# Mutating a minibinder against a YceI-like protein

The target is a lipid/polyisoprenoid-binding YceI-like domain-containing protein from Lewinellaceae.

Target sequence: MRTLVFCLSFCLSAAFFSCENEYENVVPTIEDQEISFTVDGQSVSFKALPDAQTGPGAIEYDGDQPSTNRLSVARADATGNTTINITANNLPLAKTDNGLDYVGQTTTPATIVIRSTEMSGSIYCPHVEASDVMTYEGQISFEKIAADGTLKGTFSSGKRRDGNPKLEAGVIDVKLSVTER

Starting binder: MTLEEAKKELKEFVDLIKKGEMTDEKRKEMYQLAKDVKKEADNGDPEAKSLYINVMLWLAFYS

Predicted structure:
Amino acid sequence: MRTLVFCLSFCLSAAFFSCENEYENVVPTIEDQEISFTVDGQSVSFKALPDAQTGPGAIEYDGDQPSTNRLSVARADATGNTTINITANNLPLAKTDNGLDYVGQTTTPATIVIRSTEMSGSIYCPHVEASDVMTYEGQISFEKIAADGTLKGTFSSGKRRDGNPKLEAGVIDVKLSVTER
Amino acid sequence: MTLEEAKKELKEFVDLIKKGEMTDEKRKEMYQLAKDVKKEADNGDPEAKSLYINVMLWLAFYS
């Protein structure tokens, strides 16, 4: 009711802007999607997507075979030289009218892979023999994947056996393709 | 190689990734595509930079 009065005023003064975004239709754009974390006390962010409304990211769901539920998502830094991939299997999900809800627990083991053409001397790998890949065993936590594929959650890694720094305070805010089997 | 040809090659790789048909040989070819596009991206072509990032993203997603 209050909105109708303001919408009349705004429609007269705004070209296109007010009608599309009346409240809750703001969907993360490519540039708004982010995977971020802290490593060795430094904040790192992976936002870059090339040209699509969605980047590489998928949730595969099968209510009859929950052990096959799988998440995979990749993002890059602004140069493209460093990428992160987060995968999780065996996700305990239930389909609802509003997406895929976590059932019981909200945390699943996850594998995090950071690949870089500049890994040598990076903040990720000061203590290990030369490699362009760092693999971390950790976990991802979220309450649901929305019907439009939006996943907002947290992640972290466990301590690495090689003494290189772990990933801390991970935040994920991405849009996934949803595949239901 | 032109950027249009590179976009077509990326689309073919993405189709293979989605079908689960990527091989180690095709992965090496995809890295070569990234290197070829990176040359144009390093010259400052913004479309080439976007394409390079996209190739690297799909390589990361496959792994």
């Amino acid at each position: 009711m209050r909105t109708l009065v303001f919408c009349l005023s705004f429609c007269l003064s705004a070209a296109f802007f007010s009608c599309e975004n009346e409240y809750e239709n703001v969907v993360p754009t490519i540039e708004d999607q982010e995977i971020s974390f802290t490593v060795d006390g430094q904040s790192v962010s992976f936002k870059a997507l090339p040209d699509a409304q969605t980047g590489p990211g998928a949730i595969e769901y099968d209510g009859d075979q929950p052990s096959t539920n799988r998440l995979s998502v990749a993002r890059a830094d602004a140069t493209g030289n460093t990428t992160i991939n987060i995968t999780a299997n065996n996700l305990p999900l239930a389909k609802t009218d509003n997406g895929l809800d976590y059932v019981g627990q909200t945390t699943t083991p996850a594998t995090i892979v950071i690949r870089s053409t500049e890994m040598s001397g990076s903040i990720y790998c000061p203590h290990v023999e030369a490699s362009d890949v760092m693999t971390y065993e950790g976990q991802i936590s979220f309450e649901k994947i929305a019907a439009d594929g939006t996943l907002k959650g947290t992640f972290s890694s466990g301590k690495r056996r090689d003494g290189n720094p772990k990933l801390e305070a991970g935040v994920i805010d991405v849009k996934l393709s949803v595949t239901e089997r | 190689m032109t950027l249009e040809e590179a976009k077509k090659e990326l689309k073919e790789f993405v189709d293979l990734i989605k079908k689960g048909e990527m091989t180690d040989e095709k992965r090496k070819e995809m890295y070569q595509l990234a290197k070829d596009v990176k040359k144009e991206a390093d010259n400052g072509d913004p479309e080439a930079k976007s394409l390079y990032i996209n190739v690297m993203l799909w390589l990361a997603f496959y792994s």

Every structure and binding outcome here is a computational prediction, and none has been measured.

## 1. What do M56L and F61M do?

In the binder's third helix, M56 grazes target G80, T83 and T117, while F61 rests against target P56, G57 and S72. The variant comes out far behind the start in the prediction. It has no reliable docked position, perhaps because a flexible methionine replaces a flat ring poorly, though M56L could also contribute.

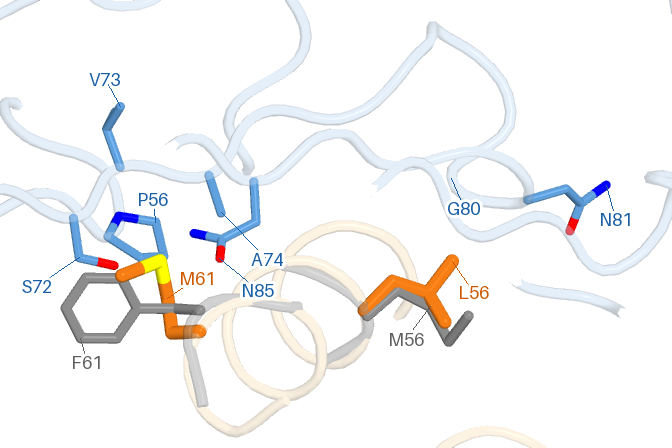
F61M and M56L laid onto the earlier pose near target P56, S72 and G80, with old side chains gray, new ones orange and target residues blue. Each close-up shows one of several predicted models, with close polar atoms joined by dashes; the discussion ignores those that don't recur across predictions.

## 2. How do K49R and I53L fare?

Binder K49 brushes target A78, and binder I53 lightly meets A48, A76 and the A78–G80 loop. The predicted effect is negative. Both mutations are conservative, yet the binder's placement becomes uncertain, and such faint original contacts do not explain why.

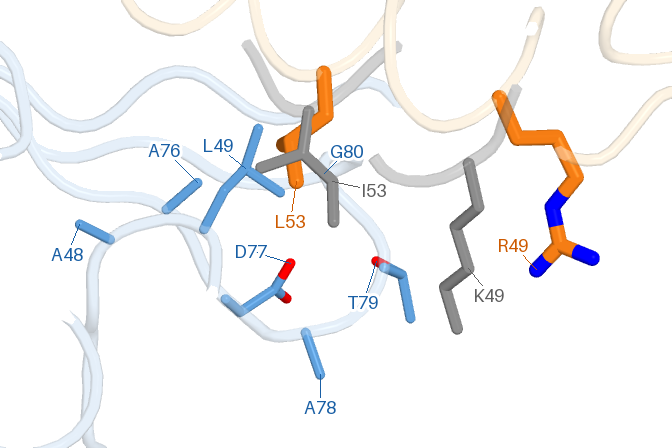
I53L and K49R beside target A48, A76 and A78–G80.

## 3. What happens with M56D and L57F?

Binder M56 is only a marginal contact, but L57 lies against target L49, P50, P56 and A74–A76. This pair is predicted to be very damaging. No convincing complex forms. Phenylalanine may be too bulky here, or aspartate's charge may be costly to bury.

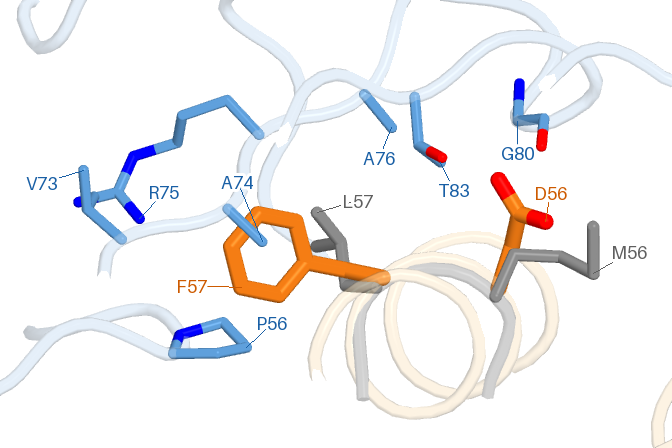
L57F and M56D laid onto the earlier pose, near target P56, A74–A76 and G80.

## 4. What about R27Q and Y31L on the second helix?

Binder R27 sits near the like charge of target R115, which binder Y31 just reaches. The variant comes out behind in the prediction, with no dependable pose. Removing a repulsion would normally help, so the tyrosine may matter more than its light contact suggests.

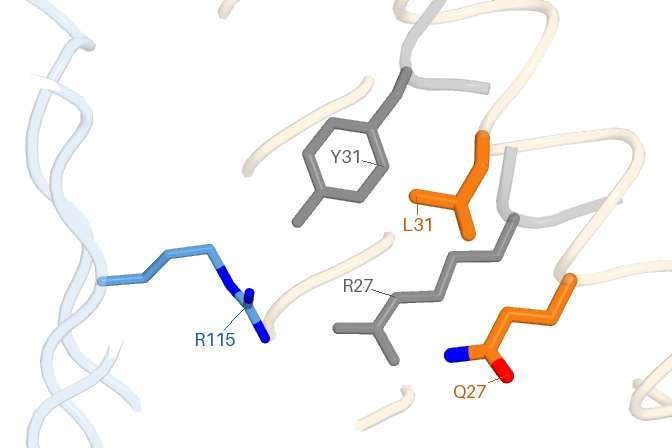
Y31L and R27Q near target R115.

## 5. How does the binder respond to F61Q and S63Q?

Binder F61 covers target P56, G57 and S72, and the terminal S63 skims target N85. The mutations are predicted to be damaging, so the start remains the running best. The docking is again uncertain, possibly because polar glutamine cannot supply the ring's broad nonpolar face.

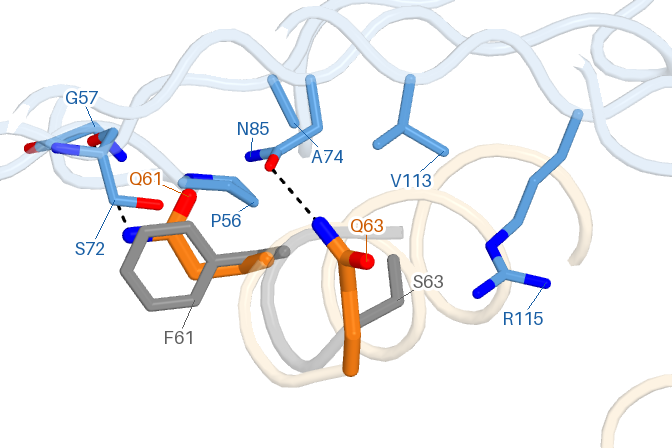
F61Q and S63Q near target P56, G57, S72 and N85.

## 6. What follows from K49L and M56Q?

Binder K49 and M56 make only glancing contacts, with target A78 and with G80, T83 and T117 respectively. The predicted effect is positive, and both mutations enter the running best.

Binder L49 lightly touches target A78 and T79, while Q56 settles against G80 and hydrogen-bonds to its backbone. Glycine leaves its backbone accessible to a side-chain amide, so this bond is a plausible cause, although Q56 is not tested alone.

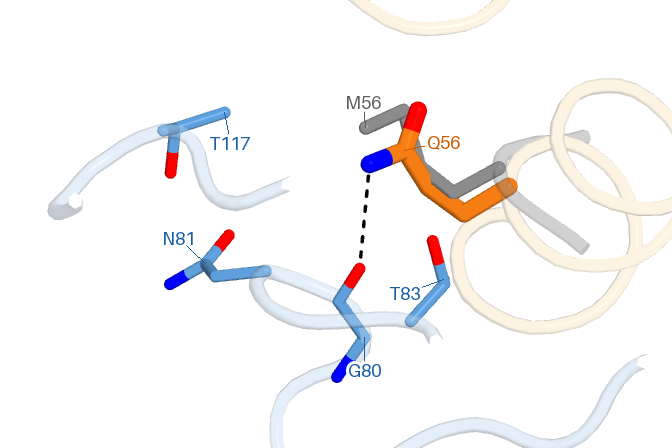
M56Q beside target G80, N81, T83 and T117.

## 7. Where do K38L and Y52H lead?

Binder K38 grazes target N81, while Y52 leans on G80 and hydrogen-bonds to N81. The pair comes out far behind in the prediction.

The binder shifts, L38 makes no lasting contact, and H52 only brushes target T79. Binder Q56 loses its hold on G80, and Y31 loses a hydrogen bond to target R115. Altering both neighbors of N81 may unseat this loop contact.

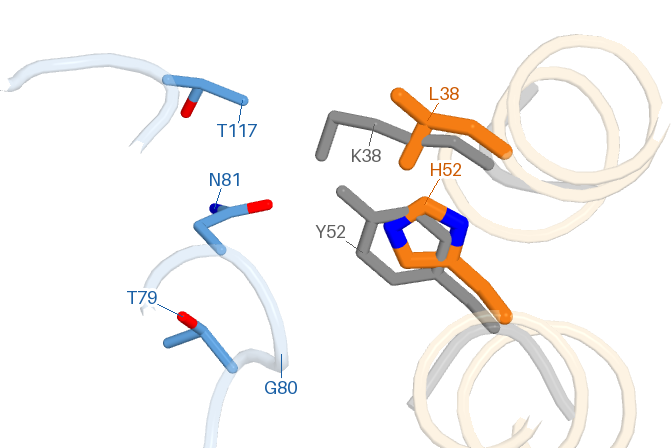
Y52H and K38L near target T79, G80 and N81.

## 8. What is the effect of P46E and S63N?

Binder P46 has no consistent target contact, and S63 only skims target N85. Together the mutations are predicted to be advantageous, and both are carried forward.

Binder N63 now nestles against target N85 and V113. Hydrogen bonds appear from binder S50 to target D51 and from the binder's A60 backbone to N85. The larger asparagine may seat the tail better, or E46, still out of contact, may act through the third helix's shape.

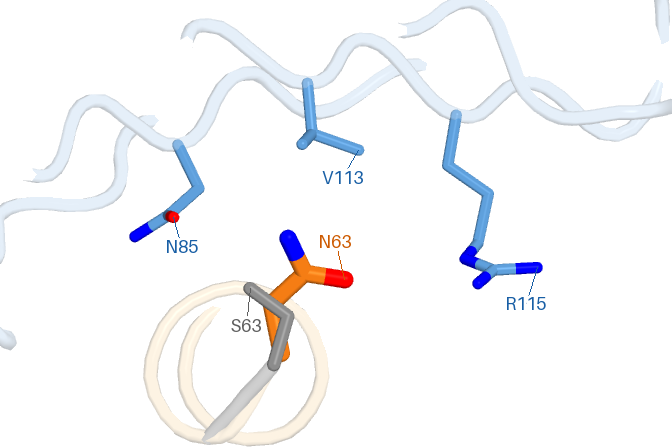
S63N beside target N85, V113 and R115.

## 9. How do W58Y and F61Q compare with the running best?

Both old binder rings lie on target P56. F61 also reaches target G57, A58 and S72, hydrogen-bonding to S72 through its own backbone. The predicted effect is negative.

Y58 keeps the proline contact, but Q61 retains only P56. That shrunken footprint is the likelier cause, and it fits step 5.

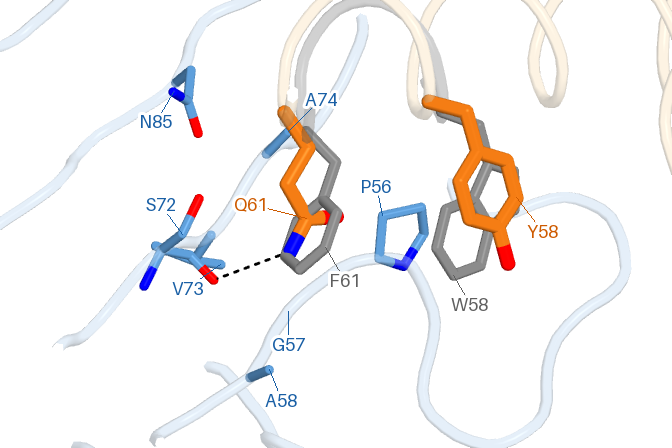
F61Q and W58Y around target P56–A58 and S72.

## 10. What comes of Y52L and N63S?

Binder Y52 engages target G80 and N81, and N63 sits against target N85 and V113. The prediction puts this variant far behind.

The pose moves. L52 still meets G80 but cannot hydrogen-bond to N81, and S63 bonds to target R115. Binder K38 gains a salt bridge to target E118, but W58 leaves target P56, and the Y31–R115 and A60–N85 binder–target bonds disappear. The new contacts apparently do not make up for the old seating.

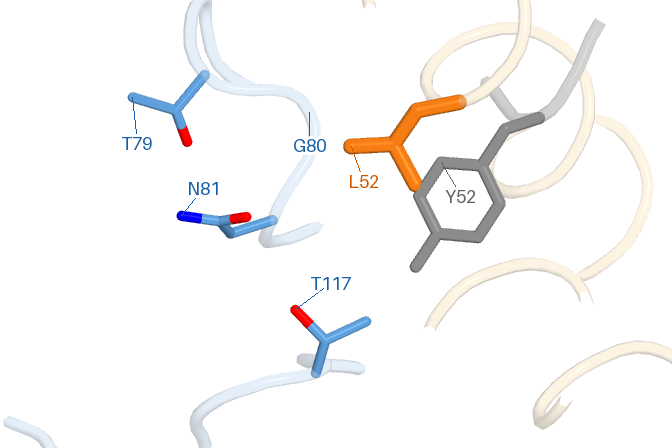
Y52L near target T79, G80, N81 and T117.

## 11. What do Y52F and L57A change?

Binder Y52 lies on target G80 with a hydrogen bond to N81, and L57 contacts target L49, P56, R75 and A76. The variant comes out ahead in the prediction and becomes the running best.

F52 keeps G80 without the N81 bond, A57 touches target P56 and R75, and binder I53 now presses on target A78. The hydrogen bonds from binder Y31 and A60 are lost. A smaller residue at 57 may let the helix settle more comfortably, though the two mutations are not separated here.

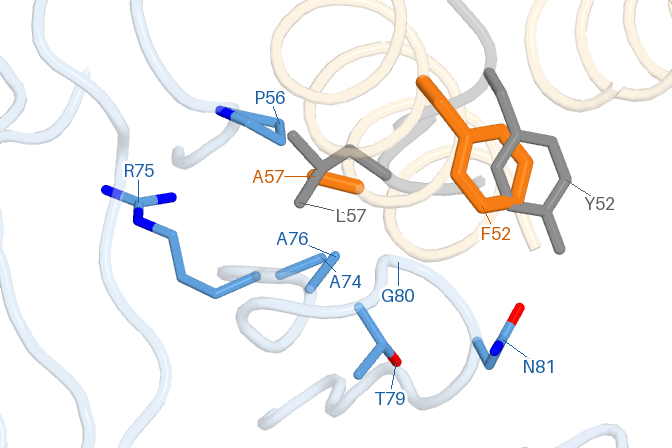
L57A and Y52F near target P56, R75, G80 and N81.

## 12. How do N54S and F61W play out?

Binder N54 makes no steady contact, whereas F61 now spans target P56, G57, A58, S72 and A74. The predicted effect is strongly negative. No trustworthy pose emerges, suggesting that tryptophan's double ring may overfill the site.

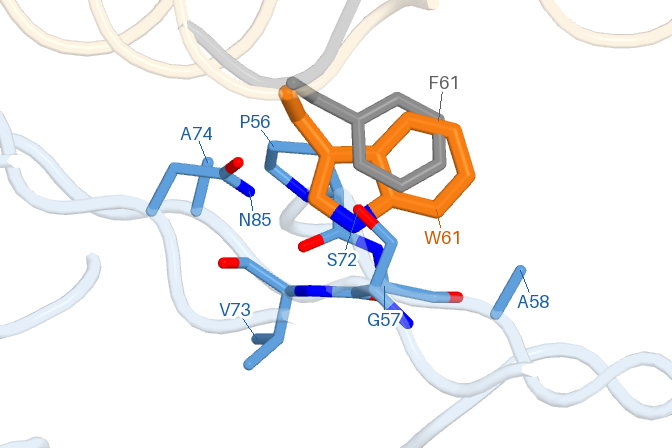
F61W laid onto the earlier pose, among target P56–A58 and S72–A74.

## 13. What if F61W is paired with E9K?

Binder E9, on the first helix, stays clear of the target, and F61 occupies its patch beside target P56. This combination is predicted to be highly damaging. K9 is also out of contact, but the binder docks differently, with W61 on target I30, L49 and P56, as if the larger ring needed room elsewhere.

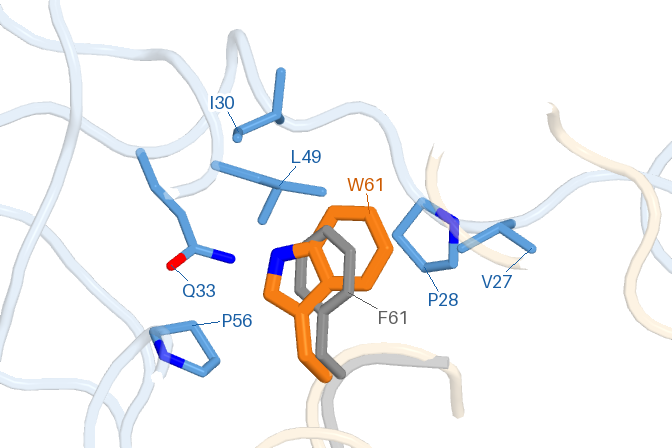
F61W near target I30, L49 and P56, with the old binder laid onto the new pose.

## 14. And F61W with A6G?

Binder A6 has no regular target partner, while F61 sits between target P56 and S72. The variant falls far behind in the prediction. G6 makes no lasting contact, and W61 lands on target Q33 and L49 in a different pose. Glycine can weaken a helix, but tryptophan is the recurring suspect.

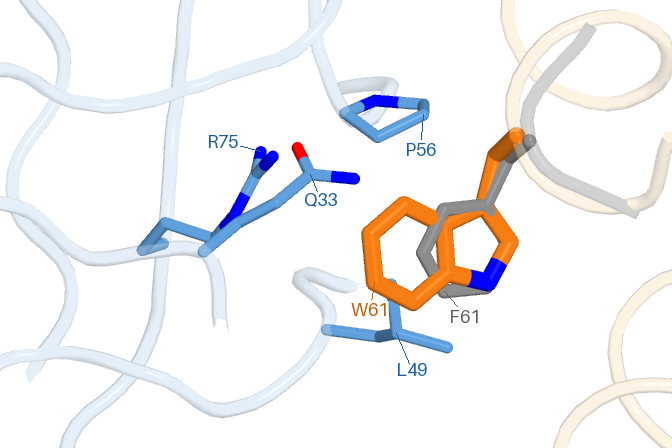
F61W near target Q33 and L49, with the old binder laid onto the new pose.

## 15. What does F61W do alongside K35V?

Binder K35, on the second helix, lacks a steady contact, unlike F61 on its P56–S72 target patch. The predicted effect is again strongly negative. V35 stays off the target, and the binder relocates, putting W61 on target I30, L49 and P56. The same result with four different partner mutations points to tryptophan as the cause.

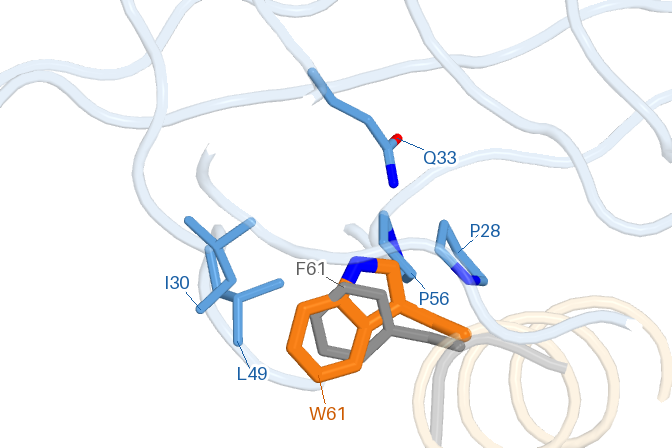
F61W beside target I30, L49 and P56, with the old binder laid onto the new pose.

## 16. Where do E47A and F52Y leave the design?

Binder E47 does not consistently touch the target, and F52 rests on target G80. The pair is predicted to be tolerated, scoring about level, so the running best stays.

A47 remains out of contact. Y52 meets target T79 and G80 and hydrogen-bonds to N81, while binder K38 loses its own N81 bond and N54 gains contact with target L49. One bond may simply replace another, which hints that L57A drove the gain in step 11.

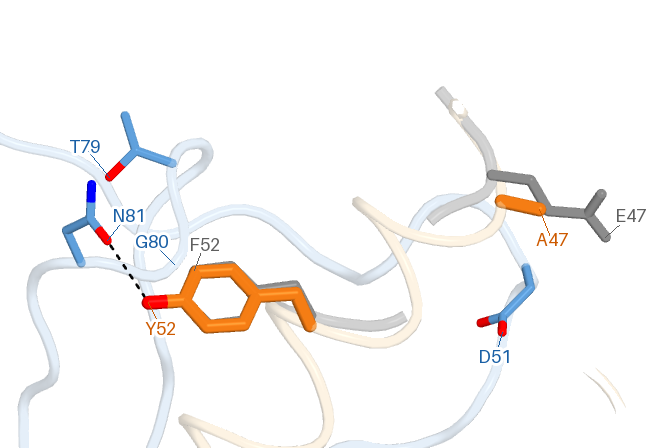
F52Y and E47A near target D51, T79, G80 and N81.

## 17. What results from F52L and N63Q?

Binder F52 lies on target G80, and N63 by now only grazes target R115. These mutations are predicted to be severely damaging. The binder adopts another pose in which neither new residue keeps a target contact. As in step 10, leucine may be a poor substitute for a flat ring, although position 63 changes both times.

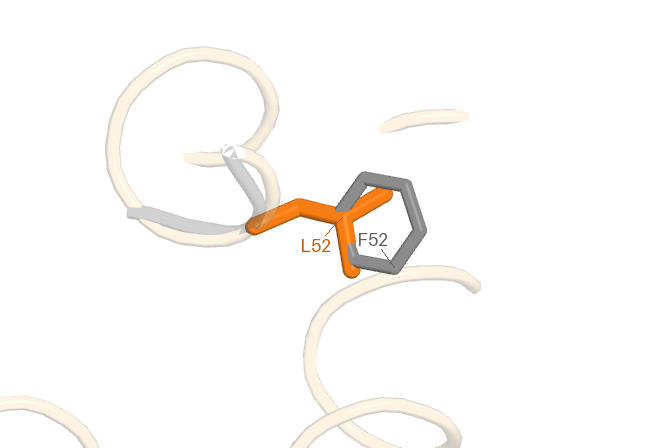
F52L with the old binder laid onto the new pose, and no target residue close enough to draw.

## What the predictions favor

The best design overall comes from step 11 and carries P46E, K49L, Y52F, M56Q, L57A and S63N. It comes out far ahead of the start in the prediction, with a confidently modelled interface.

Final binder: MTLEEAKKELKEFVDLIKKGEMTDEKRKEMYQLAKDVKKEADNGDEEALSLFINVQAWLAFYN

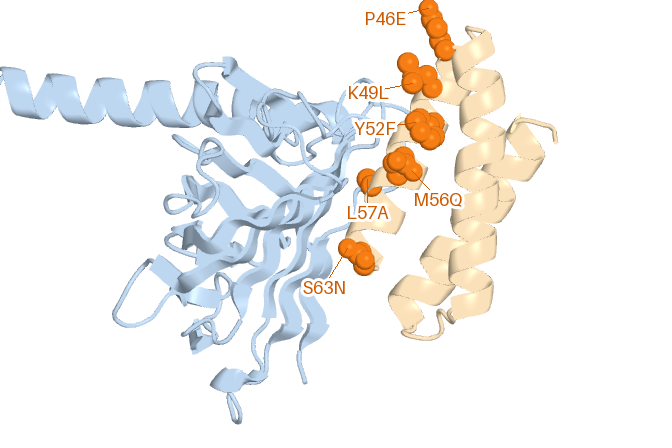
The final complex, with the target pale blue, the binder pale orange and side chains that differ from the start as orange spheres.

The binder's third helix carries most of the interface. Around target P56, the predictions favor phenylalanine at binder position 61, reaching across to S72 and A74, with W58 against target G55 and P56. Small side chains sit between them: alanine at 57 meets target P56 and R75, and alanine at 60 meets T83.

At the target's A78–N81 loop, they favor phenylalanine or tyrosine at binder position 52 and glutamine at 56 to hydrogen-bond with the G80 backbone. Binder I53 supplies nonpolar contact with target L49 and A78, and K38 bonds to N81. Asparagine is favored at 63, though its final contact is slight.

The clearest thing to avoid is tryptophan at 61. Variants with methionine or glutamine there, histidine or leucine at 52, leucine or aspartate at 56, or phenylalanine at 57 also fall behind in the prediction, though always alongside a second mutation.